The starting design was an 86-residue helical minibinder directed at a bacterial DUF2200 domain-containing protein, against which it had no reliably predicted position. All structures and effects on binding described here are computed estimates, not measurements.

Target sequence: MEPTKEHHDKMAKMTFAKVYPLYVTKIQNKGRTVEELNQVIKWLTSFDEKKIKEMIKENVTFETFFAKAKLNEHASLIKGMICGYRIEDIENPLTRKVRYLDKLVDELAKGKSLEKILRSP

Starting binder: SEEELLELAMEYLREYAKTGDPAVLYLLPMTVEILIGDDEDEEEEEEMSDHEYMMKLAEKLFEKKIGKSEKYKELYQEMKRVFESQ

Predicted starting complex, target first:
């Protein structure tokens, strides 16, 4: 299922600061920690905790967020369904990257070990 | 808090009822999951369009968290009207 150009444009302008508290709530409801969440974000984007706080404080869009990220070289190993979308079917690069993050956070909430979440060959 | 998350979900739904643009519902699945705790596997939704999926989530939220509140009944009917017109 592929969203329209208008959907991709709206996702690009959504801010990381609006989404991050939802991630925190989602994983904490399942007994995971913000430290684990930040480790997942760091693996995907190369952002340390200081940079994550900066992105939130600066209210950056996902377009800016991922433009500044150094995406993990194994991110393309992230596959499967998230929120009704199959990640490998998403053509828009920015939307795909946001869904990578959504998928990893979902796996954290579902109790997967960080070893399995943080993809390696 | 749960009340804050519910208000956030309702804000997304109000914007959809006004604009008819399902993109405003982008965070709805995660918000519903937090509020309700449902964890359906990805395989179950193969037949369902984005539109139908979002309507299903809205109905679940209304049924399980909002109940028969008169405050939200008009919003639900307006959303259903928009969904049916698409």
């Amino acid at each position: 299922m592929e969203p329209t150009k208008e959907h991709h444009d709206k996702m690009a302008k959504m801010t990381f600061a609006k989404v991050y508290p939802l991630y925190v709530t989602k994983i904490q409801n399942k007994g995971r920690t913000v430290e684990e969440l930040n480790q997942v974000i760091k693996w995907l984007t190369s952002f340390d905790e200081k940079k994550i706080k900066e992105m939130i404080k600066e209210n950056v869009t996902f377009e800016t967020f991922f433009a500044k990220a150094k995406l993990n070289e194994h991110a393309s190993l992230i596959k499967g369904m998230i929120c009704g979308y199959r990640i490998e079917d998403i053509e828009n690069p920015l939307t795909r990257k946001v869904r990578y993050l959504d998928k990893l956070v979902d796996e954290l909430a579902k109790g997967k070990s960080l070893e399995k979440i943080l993809r390696s060959p | 808090s749960e009340e804050e998350l519910l208000e956030l979900a309702m804000e997304y739904l109000r914007e959809y009822a006004k604009t008819g643009d399902p993109a405003v519902l982008y965070l709805l699945p995660m918000t519903v999951e937090i509020l309700i705790g449902d964890d359906e596997d990805e395989e179950e939704e193969e037949e369902m369009s984005d539109h139908e999926y979002m309507m299903k989530l809205a109905e679940k939220l209304f049924e399980k968290k909002i109940g028969k509140s008169e405050k939200y009944k008009e919003l639900y009917q307006e959303m259903k009207r928009v969904f049916e017109s698409q």

Each variant was made from the parent sequence, the best binder up to that point, and its edits were carried forward only if it improved on that sequence.

## Variant 1: P22T/L27K/E33G

According to the prediction, P22T/L27K/E33G made the binder worse at holding the target. All three edits lay in helix 2, but neither version docked convincingly, so no contact could account for the loss.

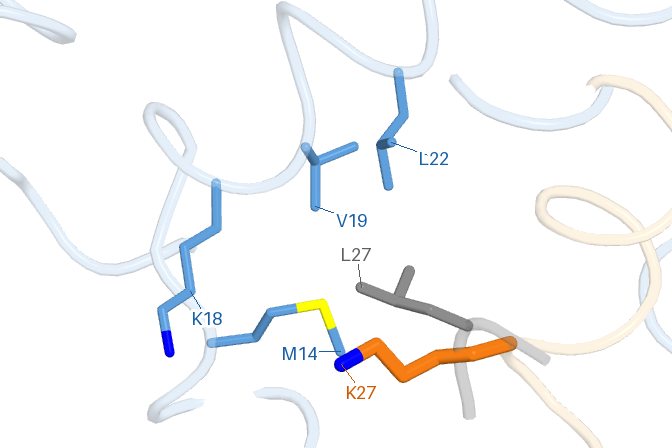
L27K with target M14, K18, V19 and L22 (old side chain gray, new orange, target residues blue). Dashes in these pictures mark polar contacts in a single prediction; some don't hold up in repeat predictions, and the text doesn't count them.

## Variant 2: Y12A/Y26M/I34R

When Y12A/Y26M/I34R was tried, modelled binding dropped. Helices 1 and 2 each lost an aromatic ring, and helix 2 also traded a hydrophobic residue for a charged one. Placement remained uncertain, and the effects could not be separated.

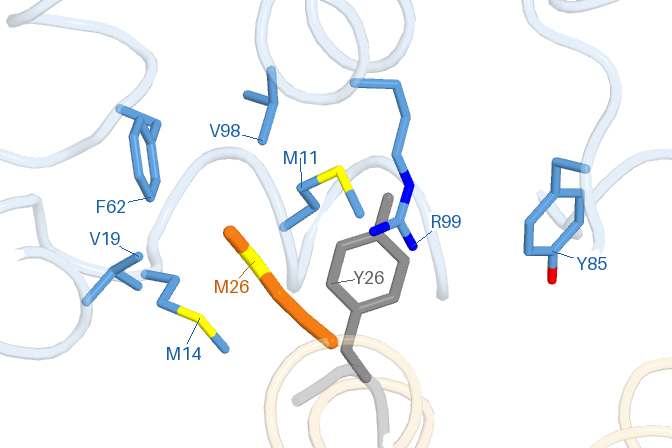
Y26M among target residues including M11, M14, V98 and R99.

## Variant 3: E33A

With E33A, binding was expected to decrease relative to the parent sequence. Helix 2 lost a carboxylate, but without a dependable complex the reason it mattered was unclear.

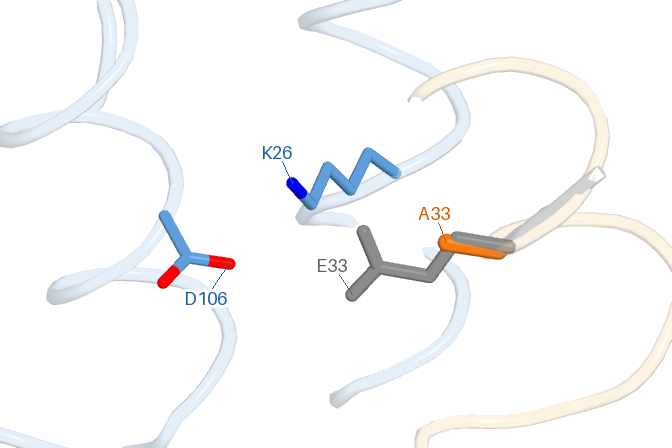
E33A with target K26 and D106.

## Variant 4: D39E

D39E left the binder no better or worse at holding the target, according to the prediction. This loop edit kept the charge and added one methylene, and the binder still found no settled position.

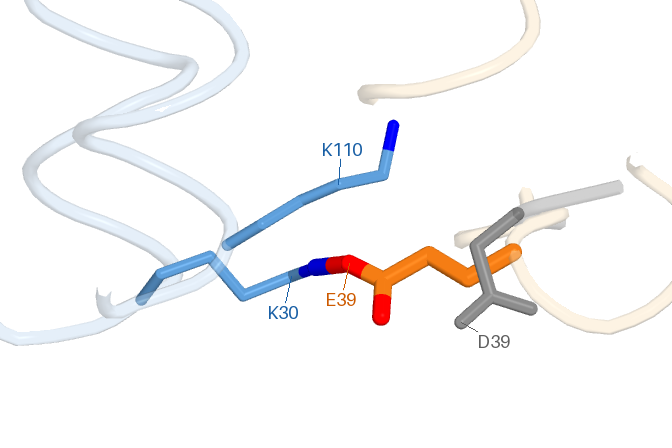
D39E with target K30 and K110.

## Variant 5: D50G/A58M/Y76F

On trying D50G/A58M/Y76F, computed binding rose, and this became the parent sequence. The binder now docked in a defined way. G50 in helix 3 grazed target Y85, while M58 in helix 3 and F76 in helix 4 made no lasting target contact. They may have acted through the binder's own fold, but no edit was isolated.

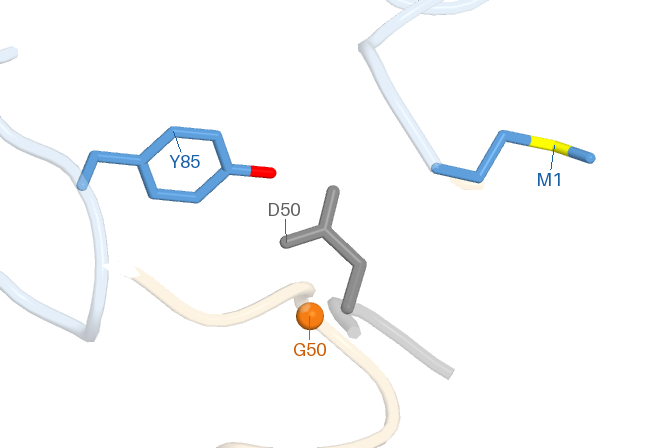
D50G with target M1 and Y85.

## Variant 6: L27P/E44L

Binding was expected to fall below that of the parent sequence with L27P/E44L. L27 had rested against target M14, and loop residue E44 had brushed target M81, C83 and G84. Afterwards the defined docking was gone. Proline lacks a backbone NH and may have distorted helix 2, although E44L could also have contributed.

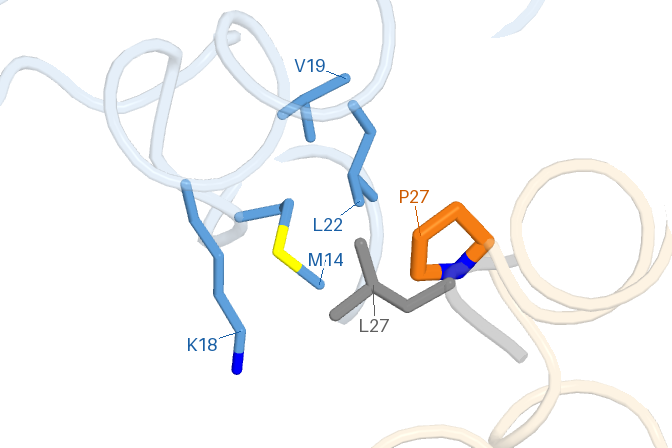
L27P with target M14, K18, V19 and L22.

## Variant 7: E46H/M48Q

The prediction had E46H/M48Q weakening the binder's hold. In the loop, M48 had packed against target G84 and shared a backbone-to-backbone hydrogen bond with it, whereas Q48 only skimmed it. H46 lost the faint contacts of E46 with target M81 and G84. Binder Y53 gained packing against target G84, but binder E45 lost a backbone hydrogen bond to target R86, suggesting a less well seated loop.

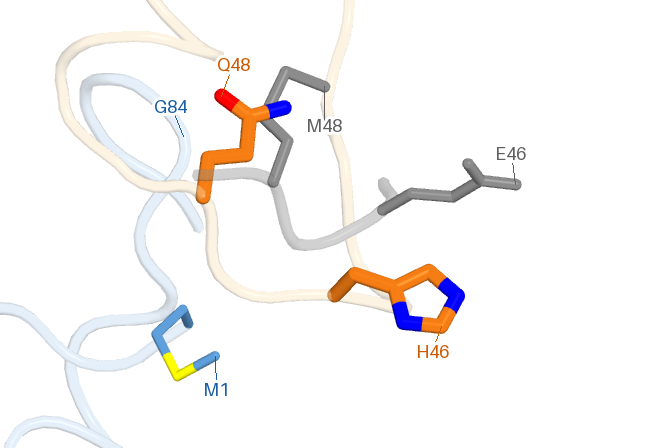
M48Q and E46H with target M1 and G84.

## Variant 8: E47P

When E47P was tried, modelled binding rose, and the edit was kept. In the loop, E47 had lain against target M81, close to the like charge of target D89. P47 packed against target R86 instead. Removing the repulsion probably helped, and proline may also have stiffened the loop.

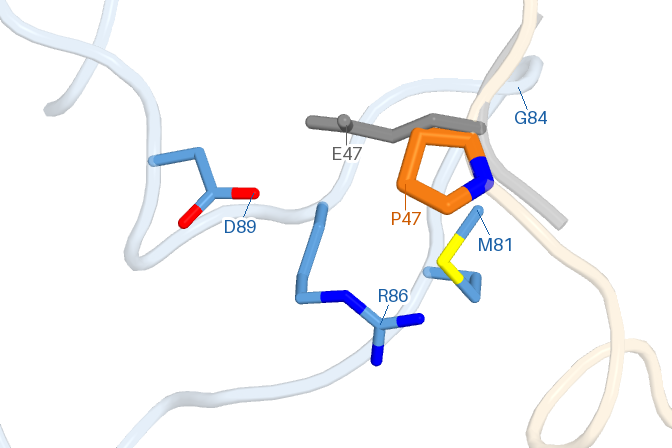
E47P with target M81, G84, R86 and D89.

## Variant 9: L27F/M30V/E42D

With L27F/M30V/E42D, binding was expected to decrease sharply. M30 in helix 2 had reached target V19, L22 and Y23, contacts that the shorter, branched valine lost. F27 kept target M14 but exchanged K18 for V19, and loop position 42 still just grazed target M81. The lost methionine packing was a plausible cause, though not separable from the other edits.

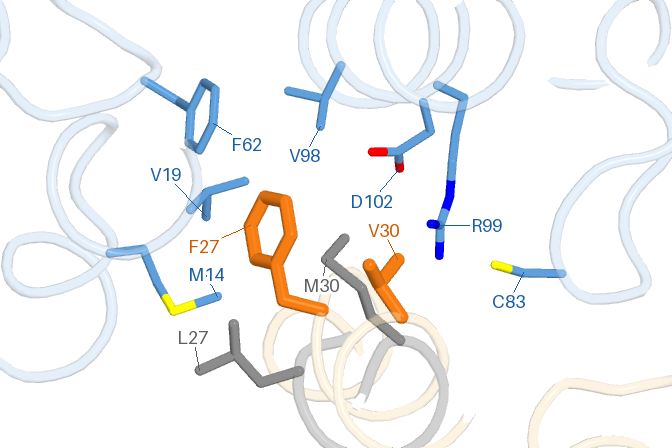
L27F and M30V among target residues including M14, V19 and F62.

## Variant 10: G50H

According to the prediction, G50H made the binder worse at holding the target. Histidine packed against target Y85, which glycine had scarcely reached. Elsewhere, however, binder A23 lost target K10, and target K30 lost both its hydrogen bond with the binder's G37 backbone and its salt bridge with binder D39. Accommodating the ring seemingly cost more than it gained.

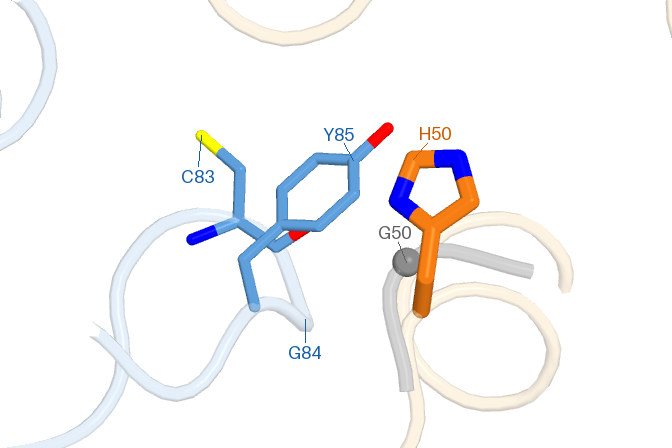
G50H with target C83, G84 and Y85, the old binder superimposed on the new pose.

## Variant 11: L27A

Computed binding dropped steeply when L27A was tried. Leucine had packed against target M14 and K18, and with alanine the binder could no longer be placed reliably. This single edit suggested that helix 2 depended on nonpolar bulk here, which a methyl group could not supply.

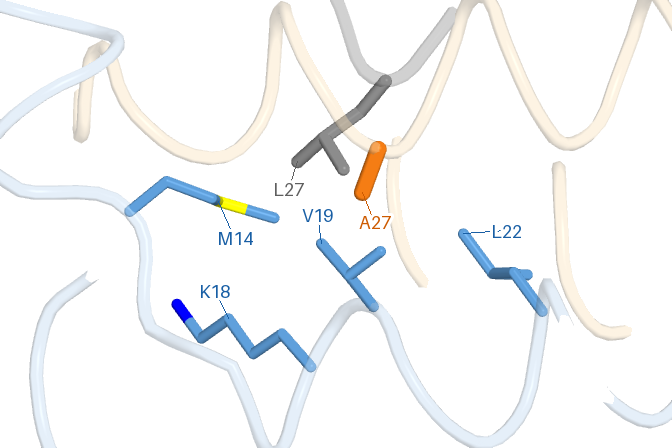
L27A with target M14, K18, V19 and L22.

## Variant 12: P29Q/D39E

With P29Q/D39E, binding was expected to increase greatly, and both edits were carried forward. Position 29 made no persistent target contact before or after, and E39 preserved the salt bridge to target K30. New packing appeared elsewhere, between binder L5 and target T25 and between binder A23 and target M14. Removing a proline may have regularized helix 2. D39E alone had been neutral, but in a binder that had not docked, so its share here remained uncertain.

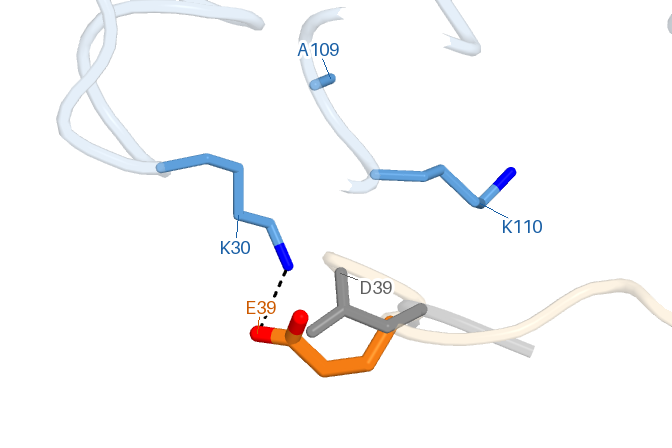
D39E with target K30, A109 and K110.

## Variant 13: A23E/L27Y

A23E/L27Y was predicted to make the binder far worse at holding the target. A23 had nestled against target K10 and M14, whereas E23 formed a salt bridge with target R99. Y27 kept target M14, exchanged K18 for V19 and hydrogen-bonded to target D102. The binder shifted: its L8, Y12 and Y26 gained contacts, while L5 left target T25 and P22 left target H7 and K10. The new polar pairs apparently came with a poorer overall fit.

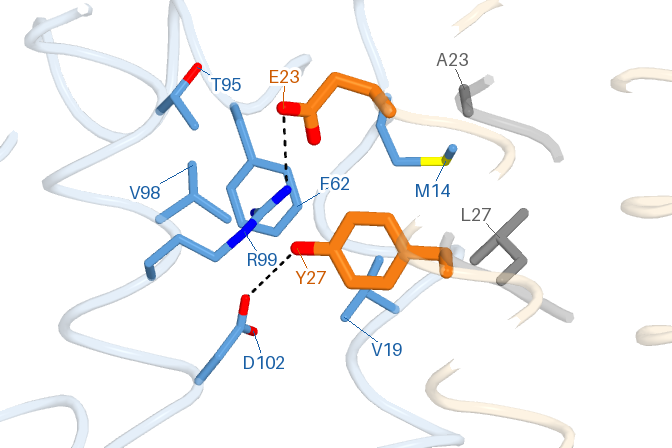
L27Y and A23E among target residues including M14, V19, R99 and D102.

## Variant 14: D38E

When D38E was tried, modelled binding held about steady, and the edit was not kept. D38 in the loop had only brushed target K30 and K110, and E38 made no consistent contact, as might be expected of a peripheral position.

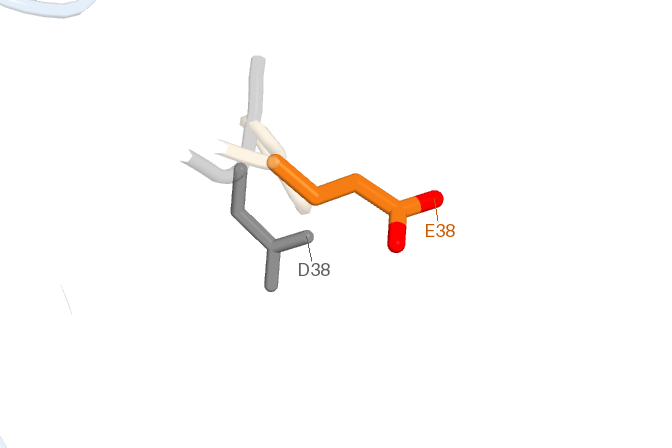
D38E, with no target residue near enough to draw.

## Variant 15: E52Q/M58A

With E52Q/M58A, binding was expected to stay roughly level, so the parent sequence stood. Neither helix 3 position engaged the target before or after, although binder D41 came near the like charge of target D106. The methionine introduced earlier thus seemed dispensable by this stage.

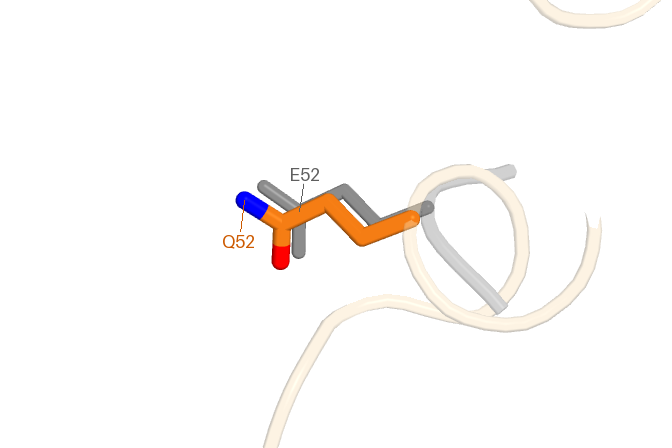
E52Q, with no target residue near enough to draw.

## Variant 16: E33S/G50D

According to the prediction, E33S/G50D made the binder better at holding the target, and both edits were kept. S33 gave up the glancing contacts of E33 with target K26 and C83. G50 had by now no regular contact, whereas the restored aspartate hydrogen-bonded to target Y85. That bond offered a plausible explanation, but the serine may have contributed too.

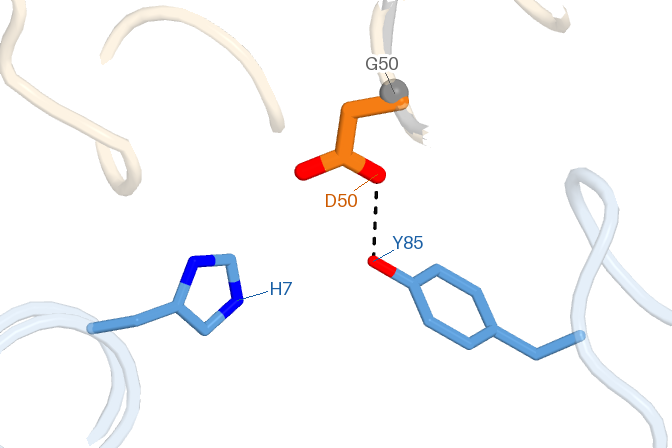
G50D with target H7 and Y85.

## The resulting design

Variant 16 was the best overall, with a confidently modelled interface and far better predicted binding than the start, from which it differed by P29Q/E33S/D39E/E47P/A58M/Y76F.

Final binder: SEEELLELAMEYLREYAKTGDPAVLYLLQMTVSILIGDEEDEEEEEPMSDHEYMMKLMEKLFEKKIGKSEKYKELFQEMKRVFESQ

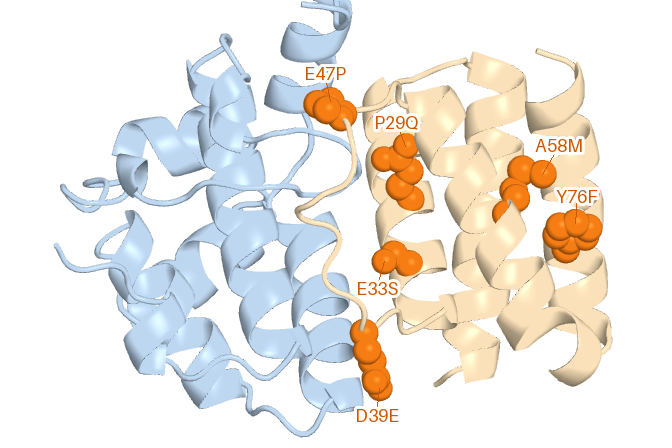
The final complex, with the target pale blue, the binder pale orange and side chains that differ from the start as orange spheres.

The predictions favored a largely nonpolar face on helix 2. Binder P22 met target H7 and K10, the small A23 met M14, L27 met M14 and K18, the long M30 met V19, L22 and Y23, and I34 met L22 and K26. Binder Y26 lay among target M11, M14, V98 and R99 and hydrogen-bonded to D102, while L5 in helix 1 covered target T25.

Beyond this face, they favored acidic side chains and backbone hydrogen bonds. Binder E39 and E43 paired with target K30 and K103, and D50 bonded to target Y85. Binder G37, E40 and M48 made backbone bonds with target K30, K110 and G84 respectively, and binder Y53 packed against target C83 and G84.

Proline was favored at loop position 47, in place of an acid near target D89, whereas the best designs lacked it at helical position 29. The predictions argued most directly against shrinking L27 or placing histidine at 50. On the less certain evidence of combined edits, they also disfavored charged, aromatic or proline replacements of L27, a charge at 23, a shorter residue at 30 and the loss of M48.